Antibody variants against a GIY-YIG domain-containing protein

The target, a GIY-YIG domain-containing protein from a Nitrospinota bacterium: MTDSGLYAIVLSLSRPKRVKVGKRGVSDFEKGTYIYIGSGRRNLSKRIARHKRSEKTFRWHIDYFRNHCRWVGALVYTDIVDECELAMRIEKAISGARHHKRFGASDCRCKGHLVFTGVTAEAAMRMIEYKI

The starting antibody Fv, numbered sequentially along each chain: VH: EVQLQESGPSLVKPSQTLSLTCSVTGDSVSKGSWSWIRKFPGNKLEYMGYISSSEFTLYHPSLKSRISITRDTSKNQYYLQLNSVTTEDTATYYCASNKLDVWGAGTTVTVSS VL: DIVLTQSPATLSVTPGDSVSLSCRASQSVDNDLHWYQQKSHESPRLLIKYASTLESGIPSRFSGSGSGTDFTLSINSVETEDFGMYFCQQFKSALITFGGGTKLEIK

In silico complex, binder last:
């Protein structure tokens, strides 16, 4: 039972959206591609499946944003153990930005776990798969 | 050790569909991402596109109206289909791993009447 | 498209010579550039990753340098097995492109 590791879910937002994200309040999200980084210890597959579902009890920052987006895919990493490292590497790989500071980062001190890019989701996924 | 081998026709007539197979050994086609590249006479290389482990595809813009890349996990193969070929499609076709570090031997396809 | 321009198109040398091959990008690709060798009747072979990192199994006489738009592949003391085509390849963007190649041939 090795259903553990990091994941990167790839979402596409087709129009700018103003979204209330739990206690963070209202944030403006640009049209583009978003990559959300997270982890699972024994429930990685279930956690990815939960992020894909539209219907769920909201628990995390990403839950408030997810349903405004088209689901594109998910990537899994077993050789990288640090979510912050993966977020930084993805940001560099796609020349992205972490506009929503500390998004999904309650357990760490990094800039956040939501990476934005203006390139298409297809291009972003290609660049991530090539470089990481 | 991952190995890739192209197979398919060496001669195709104009307006027909070019279909090539890449057989993968030493890894599962479902766990990787896989590319097609071609080299024209005169040594010009063109990246044609790829299929991701999620079956998402990305194609060269000049080809996107007539190219299809697919896979069959039961046969551990992935495929190139290029519709409506012309003599300009004469090239050596390569399959390759995602990071382009492992390449097949290549197969030369001539498009001629 | 990011265009990669390689020069010279052909470089004629004697074994033992040291040479440099140029690759220039139409816009910055940072260090997202690889070098390949292709000998006659063979598939391309990855030599240098990320502008300067030697691929495992490649002889140390090969080295790469540069970043941004200007890149150089150097071969210190060319050997007879080094003759063939050399291509640069960028992956800064999702659309991978290759340079036109430099042919390294015996003088």
């Amino acid at each position: 039972m090795t259903d553990s590791g990091l994941y990167a879910i790839v979402l596409s937002l087709s129009r700018p959206k103003r979204v209330k994200v739990g206690k963070r309040g209202v944030s403006d999200f640009e049209k583009g591609t978003y990559i959300y980084i997270g982890s699972g210890r024994r429930n990685l597959s279930k956690r990815i499946a939960r992020h894909k579902r539209s219907e769920k009890t909201f628990r995390w920052h990403i839950d408030y944003f997810r349903n405004h987006c088209r689901w594109v895919g998910a990537l899994v990493y077993t050789d990288i153990v640090d979510e912050c490292e993966l977020a930084m590497r993805i940001e560099k790989a796609i020349s992205g930005a972490r506009h929503h500071k500390r998004f999904g980062a309650s357990d760490c001190r990094c800039k956040g776990h939501l990476v934005f890019t203006g390139v298409t989701a297809e291009a972003a996924m290609r660049m991530i798969e090539y470089k990481i | 050790e991952v190995q890739l081998q192209e197979s398919g026709p060496s001669l195709v007539k104009p307006s027909q569909t070019l279909s090539l197979t890449c057989s993968v050994t030493g890894d599962s086609v479902s766990k990787g991402s896989w590319s097609w590249i071609r080299k024209f006479p005169g040594n010009k290389l063109e990246y044609m596109g790829y299929i991701s482990s999620s079956e998402f595809t990305l194609y060269h813009p000049s080809l996107k109206s007539r190219i299809s890349i697919t896979r069959d996990t039961s046969k551990n193969q992935y495929y190139l289909q290029l519709n409506s070929v012309t003599t300009e499609d004469t090239a050596t076709y390569y399959c390759a791993s995602n990071k382009l570090d492992v390449w097949g031997a290549g197969t030369t396809v001539t498009v001629s009447s | 498209d990011i265009v990669l321009t390689q020069s010279p198109a052909t470089l004629s040398v004697t074994p033992g010579d040291s040479v440099s091959l140029s690759c220039r990008a139409s816009q910055s690709v940072d260090n997202d550039l690889h070098w390949y060798q292709q000998k006659s009747h063979e598939s391309p072979r990855l030599l240098i990753k990320y502008a300067s990192t030697l691929e495992s199994g490649i002889p140390s006489r090969f080295s790469g340098s540069g970043s941004g738009t200007d890149f150089t592949l150097s071969i210190n003391s060319v050997e007879t097995e080094d003759f063939g085509m050399y291509f640069c390849q960028q992956f800064k963007s999702a659309l991978i492109t290759f340079g036109g190649g430099t042919k390294l041939e015996i003088k």

All structures and binding outcomes here are predictions, with no experimental measurements behind them.

1. Q: With light F91D+K92S, is the binder predicted to become less sticky? A: Yes, much less, and the starting design remains the template. In its CDR-L3, Phe91 rests against target Tyr130 and Lys131, while Lys92 hydrogen-bonds to target Ser95 and, through its own backbone, Lys131. The candidate has no reliable pose. Losing the aromatic ring may matter, but the swaps cannot be separated.

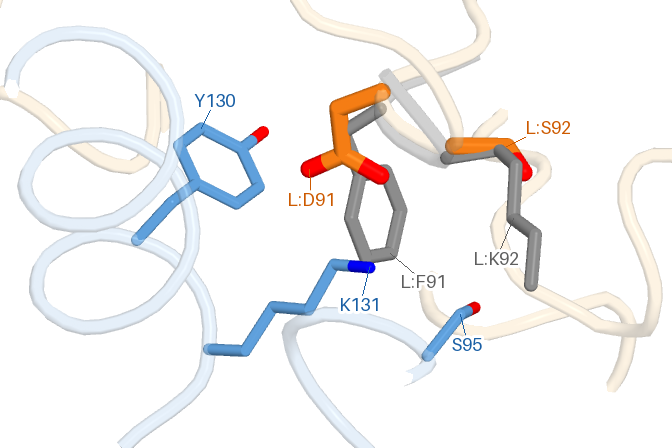
Light F91D+K92S, overlaid on the template's pose near target Ser95, Tyr130 and Lys131, with old side chains gray, new ones orange and target residues blue. Each close-up shows one of several predicted models, with close polar atoms joined by dashes; some don't hold up in repeat predictions, and the text doesn't count them.

2. Q: On a budget that covers only predicted improvements, does light K92L+A94L qualify? A: It doesn't; predicted binding falls sharply. Leucine cannot reproduce light Lys92's side-chain hydrogen bonding, and may crowd the spot where light Ala94 meets target helix residues Ala123, Arg126 and Met127. No dependable pose emerges to check this.

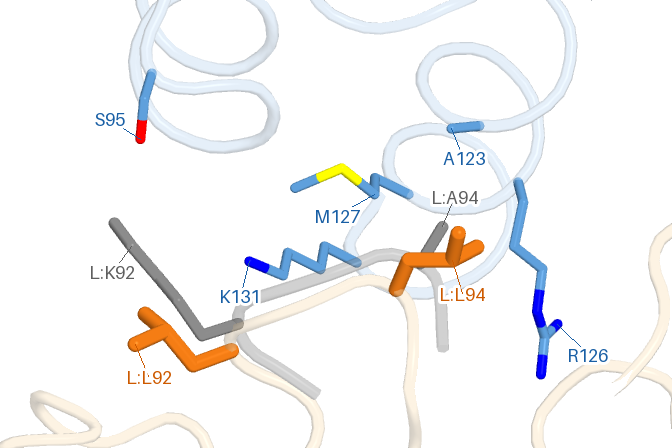
Light K92L+A94L beside target Ser95, Ala123, Arg126, Met127 and Lys131.

3. Q: What is the expected affinity change for heavy Y50F? A: None to speak of, so the template keeps tyrosine. This CDR-H2 ring still lies against target Arg126, but without the hydroxyl it loses its hydrogen bond to target Glu129. That bond seems dispensable here.

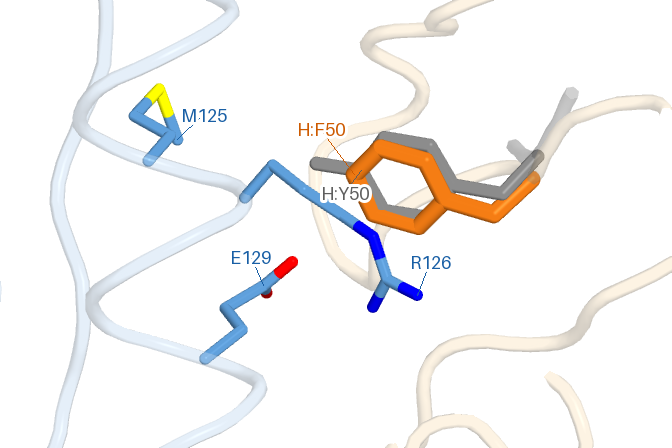
Heavy Y50F beside target Met125, Arg126 and Glu129.

4. Q: Should I expect heavy S53L with light Y50D+F91R+I96T to leave binding intact, or change it? A: Expect a change, much for the worse. Heavy Ser53 and light Tyr50 only graze the target, but light Phe91 and Ile96 both press on target Tyr130. Making that pair charged and polar plausibly spoils a hydrophobic seat, though the candidate gives no trustworthy pose.

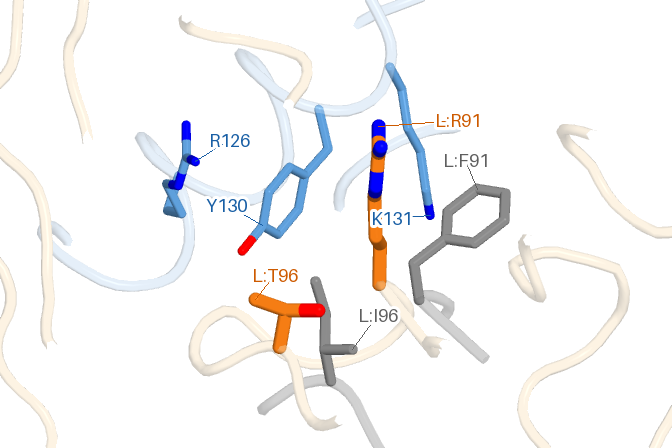
The light F91R+I96T swaps beside target Arg126, Tyr130 and Lys131.

5. Q: Does heavy F56W+L100Y with light A94L leave predicted binding unchanged? A: No, it goes down. The pose shifts: heavy residue 56 moves from target Glu122 to Arg126, heavy 100 loses its faint touch on target Tyr130, and light 94 trades target Ala123 for Tyr130. Heavy Tyr47 and Tyr50 lose their hold on target Arg126. Together, the bulkier side chains may not fit the original arrangement.

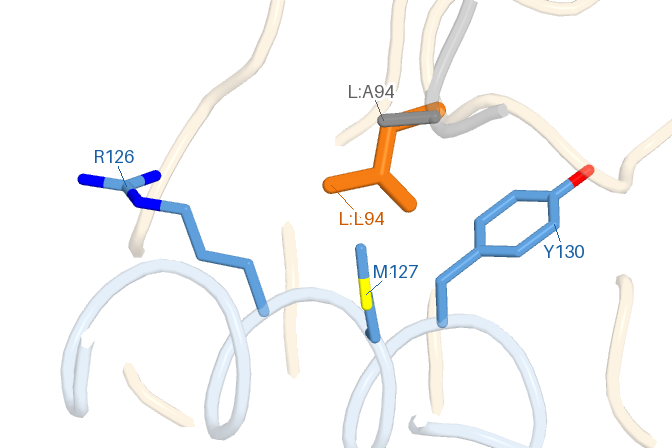
Light A94L near target Arg126, Met127 and Tyr130, with the old binder overlaid on the new pose.

6. Q: With light D32E, is the binder predicted to become less sticky? A: No, stickier, and this becomes the template. The CDR-L1 residue keeps its salt bridge to target Lys131 and now also packs against it, probably thanks to glutamate's extra methylene.

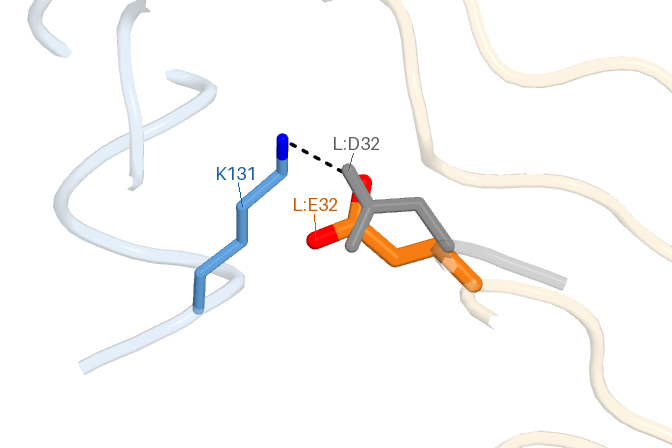
Light D32E beside target Lys131.

7. Q: If only predicted gains are worth making, does heavy S53E+S54Q+N98Y with light F91Y qualify? A: It doesn't; predicted binding drops steeply, with no reliable pose. In the template, heavy Ser53 hydrogen-bonds to target Glu129, and heavy Asn98 in CDR-H3 to target Arg126 and the Glu129 backbone. Glutamate could repel Glu129 and tyrosine could disrupt the network, but neither is tested apart from the other swaps.

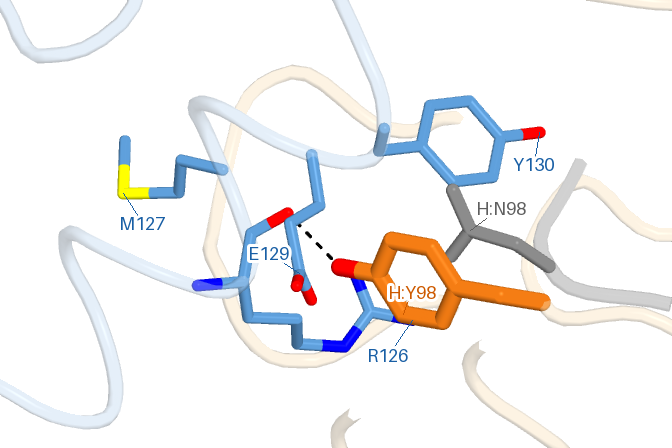
The heavy N98Y swap beside target Arg126, Met127, Glu129 and Tyr130.

8. Q: What is the expected affinity change for heavy S33A+F56I? A: An increase, and both swaps enter the template. Heavy Ala33 in CDR-H1 gives up serine's hydrogen bond to target Glu129. Heavy Ile56 covers target Val72, Glu122 and Met125, as phenylalanine did, while heavy Leu58 moves from target Ala123 to Arg126. A branched side chain may fit this patch better, but the contacts do not clearly explain the gain.

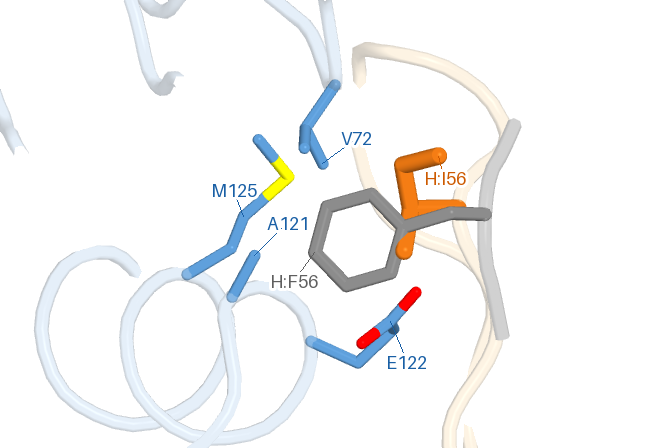
The heavy F56I swap beside target Val72, Ala121, Glu122 and Met125.

9. Q: Should I expect heavy Y50F+S54G with light Y50R+F91Y to leave binding intact, or change it? A: Expect a change for the worse. Heavy Phe50 lacks tyrosine's hydrogen bonds to target Glu129 and the Arg126 backbone, and heavy Gly54 loses serine's contacts with target Ala74 and Met125. Light Arg50 makes no lasting contact, while light Tyr91 packs as before. Heavy Y50F alone was neutral on an earlier template, so it need not be the cause.

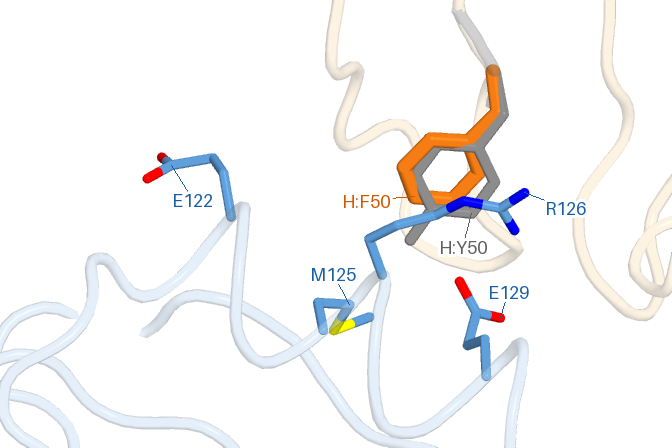
The heavy Y50F swap beside target Glu122, Met125, Arg126 and Glu129.

10. Q: Does heavy S35T+Y50M with light S93P leave predicted binding unchanged? A: No, it goes down. Heavy Met50 still meets target Arg126 but lacks tyrosine's ring and hydrogen bonds, and heavy Tyr47 and Asn98 also lose bonds to that arginine. Heavy Thr35 makes no lasting contact, and light Pro93 only brushes the target helix. A loosened grip on target Arg126 is a likely explanation.

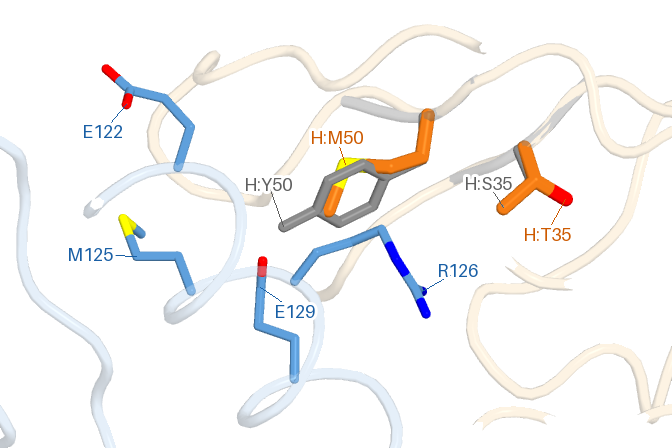
The heavy S35T+Y50M swaps beside target Glu122, Met125, Arg126 and Glu129.

11. Q: With heavy S52Q+S54D+L100I, is the binder predicted to become less sticky? A: Yes, less sticky. Heavy Asp54 keeps the bond to target Ala74's backbone, but positions 52 and 54 no longer pack on target Met125, and heavy Tyr50 and Ser53 lose their bonds to target Glu129. These CDR-H2 losses apparently outweigh heavy Ile100's closer contact with target Tyr130.

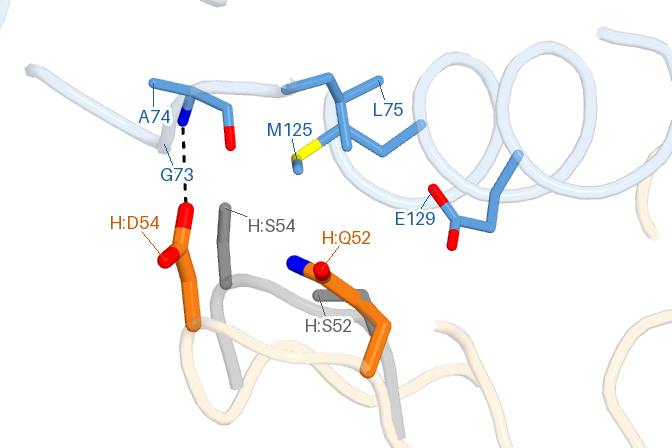
The heavy S52Q+S54D swaps beside target Ala74, Leu75, Met125 and Glu129.

12. Q: With funds only for predicted improvements, does heavy G32S+S54V with light S93T qualify? A: It qualifies; predicted binding rises, and all three swaps join the template. Heavy Val54 gives up the bond to target Ala74 but stays against target Met125, a suitable hydrophobic partner. Heavy Ser32 makes no lasting contact, and light Thr93 still only skims target Met127. Heavy Lys99 and Leu100 gain contacts with target Tyr130, so the benefit may be partly indirect.

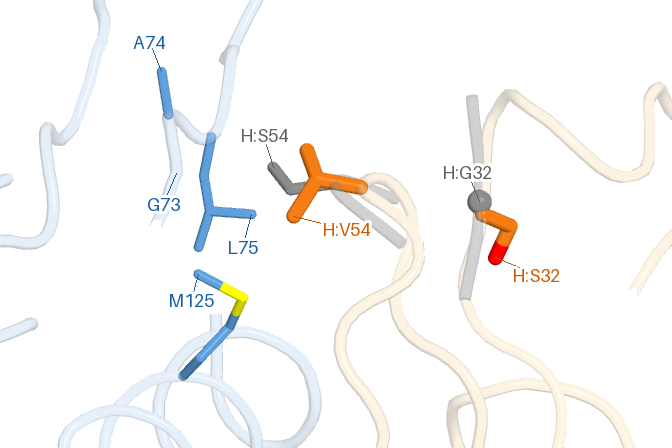
The heavy G32S+S54V swaps beside target Gly73, Ala74, Leu75 and Met125.

13. Q: What is the expected affinity change for heavy Y50D? A: A decrease. Aspartate forms a salt bridge with target Arg126, but tyrosine's bonds to target Glu129 and the Arg126 backbone vanish, and heavy Lys99 stops packing on target Tyr130. Since phenylalanine was tolerated earlier, the ring seems worth more than a charge, especially one near acidic Glu129.

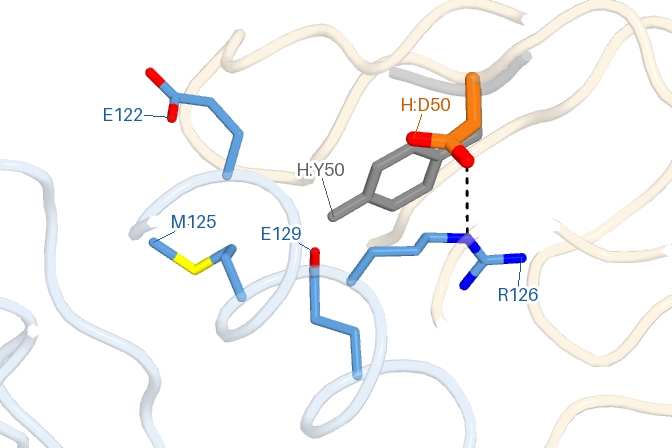
Heavy Y50D beside target Glu122, Met125, Arg126 and Glu129.

14. Q: Should I expect light Q89L+A94I to leave binding intact, or change it? A: Expect a large change for the worse. Light Leu89 cannot make glutamine's hydrogen bond to target Tyr130, and heavy Lys99 loses its bond to that residue's backbone. Light Ile94 keeps target Ala123 but trades Arg126 for Met127. Either the missing polar partner or the added bulk could be responsible.

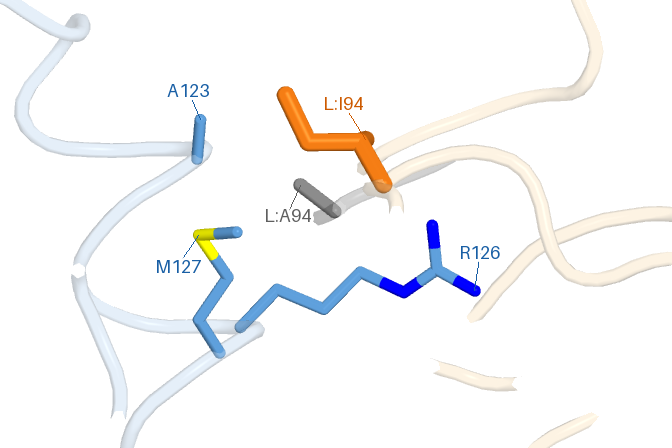
The light A94I swap beside target Ala123, Arg126 and Met127.

15. Q: Does heavy E55G with light N31D+E32Y+L95Q leave predicted binding unchanged? A: No, it goes up, and all four swaps are kept. Light Tyr32 packs against target Lys131 without glutamate's salt bridge, and light His34 gains contact with target Tyr130, though heavy Leu58 and Lys99 give up some contact. The other swapped positions have no lasting hold on the target before or after. An aromatic ring plausibly suits lysine's long side chain, but its contribution is not isolated.

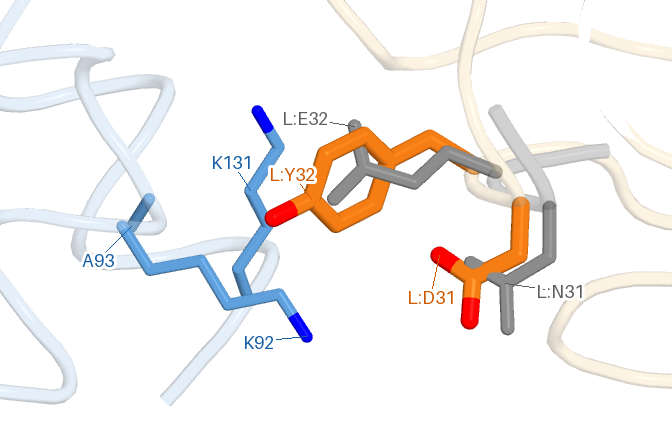
The light N31D+E32Y swaps beside target Lys92, Ala93 and Lys131.

This candidate is the best overall, with a confidently modelled interface and far better predicted binding than the start. It carries heavy G32S+S33A+S54V+E55G+F56I and light N31D+D32Y+S93T+L95Q.

Its sequence: VH: EVQLQESGPSLVKPSQTLSLTCSVTGDSVSKSAWSWIRKFPGNKLEYMGYISSVGITLYHPSLKSRISITRDTSKNQYYLQLNSVTTEDTATYYCASNKLDVWGAGTTVTVSS VL: DIVLTQSPATLSVTPGDSVSLSCRASQSVDDYLHWYQQKSHESPRLLIKYASTLESGIPSRFSGSGSGTDFTLSINSVETEDFGMYFCQQFKTAQITFGGGTKLEIK

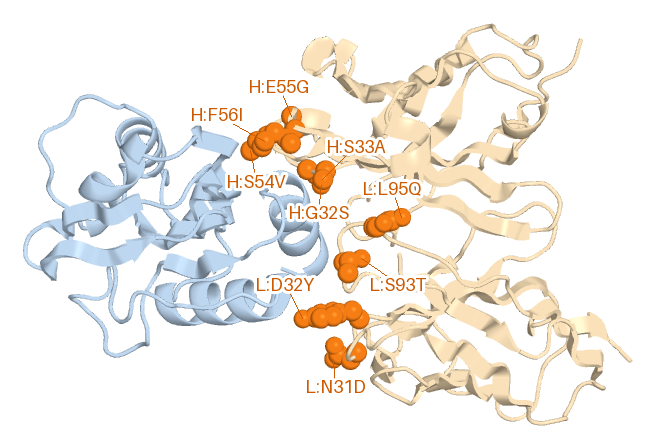
The final complex, with the target pale blue, the binder pale orange and side chains that differ from the start as orange spheres.

What does this target want? The predictions favor a binder that grips its C-terminal helix. Around target Tyr130, they favor hydrophobic light Phe91, light Ile96 and heavy Leu100, with light Gln89 and heavy Lys99 supplying hydrogen bonds. Target Arg126 and Glu129 suit an aromatic ring at heavy 50 and neutral polar partners at heavy Tyr47, Ser53 and Asn98. Branched hydrophobic residues at heavy 54 and 56 suit the patch around target Met125. At light 32, a side chain that packs on target Lys131 is favored, and a salt bridge appears optional.

The predictions disfavor aspartate at heavy 50. They also argue against enlarging light Ala94 or replacing light Gln89, Phe91 or Lys92, although those swaps were only tried in combination.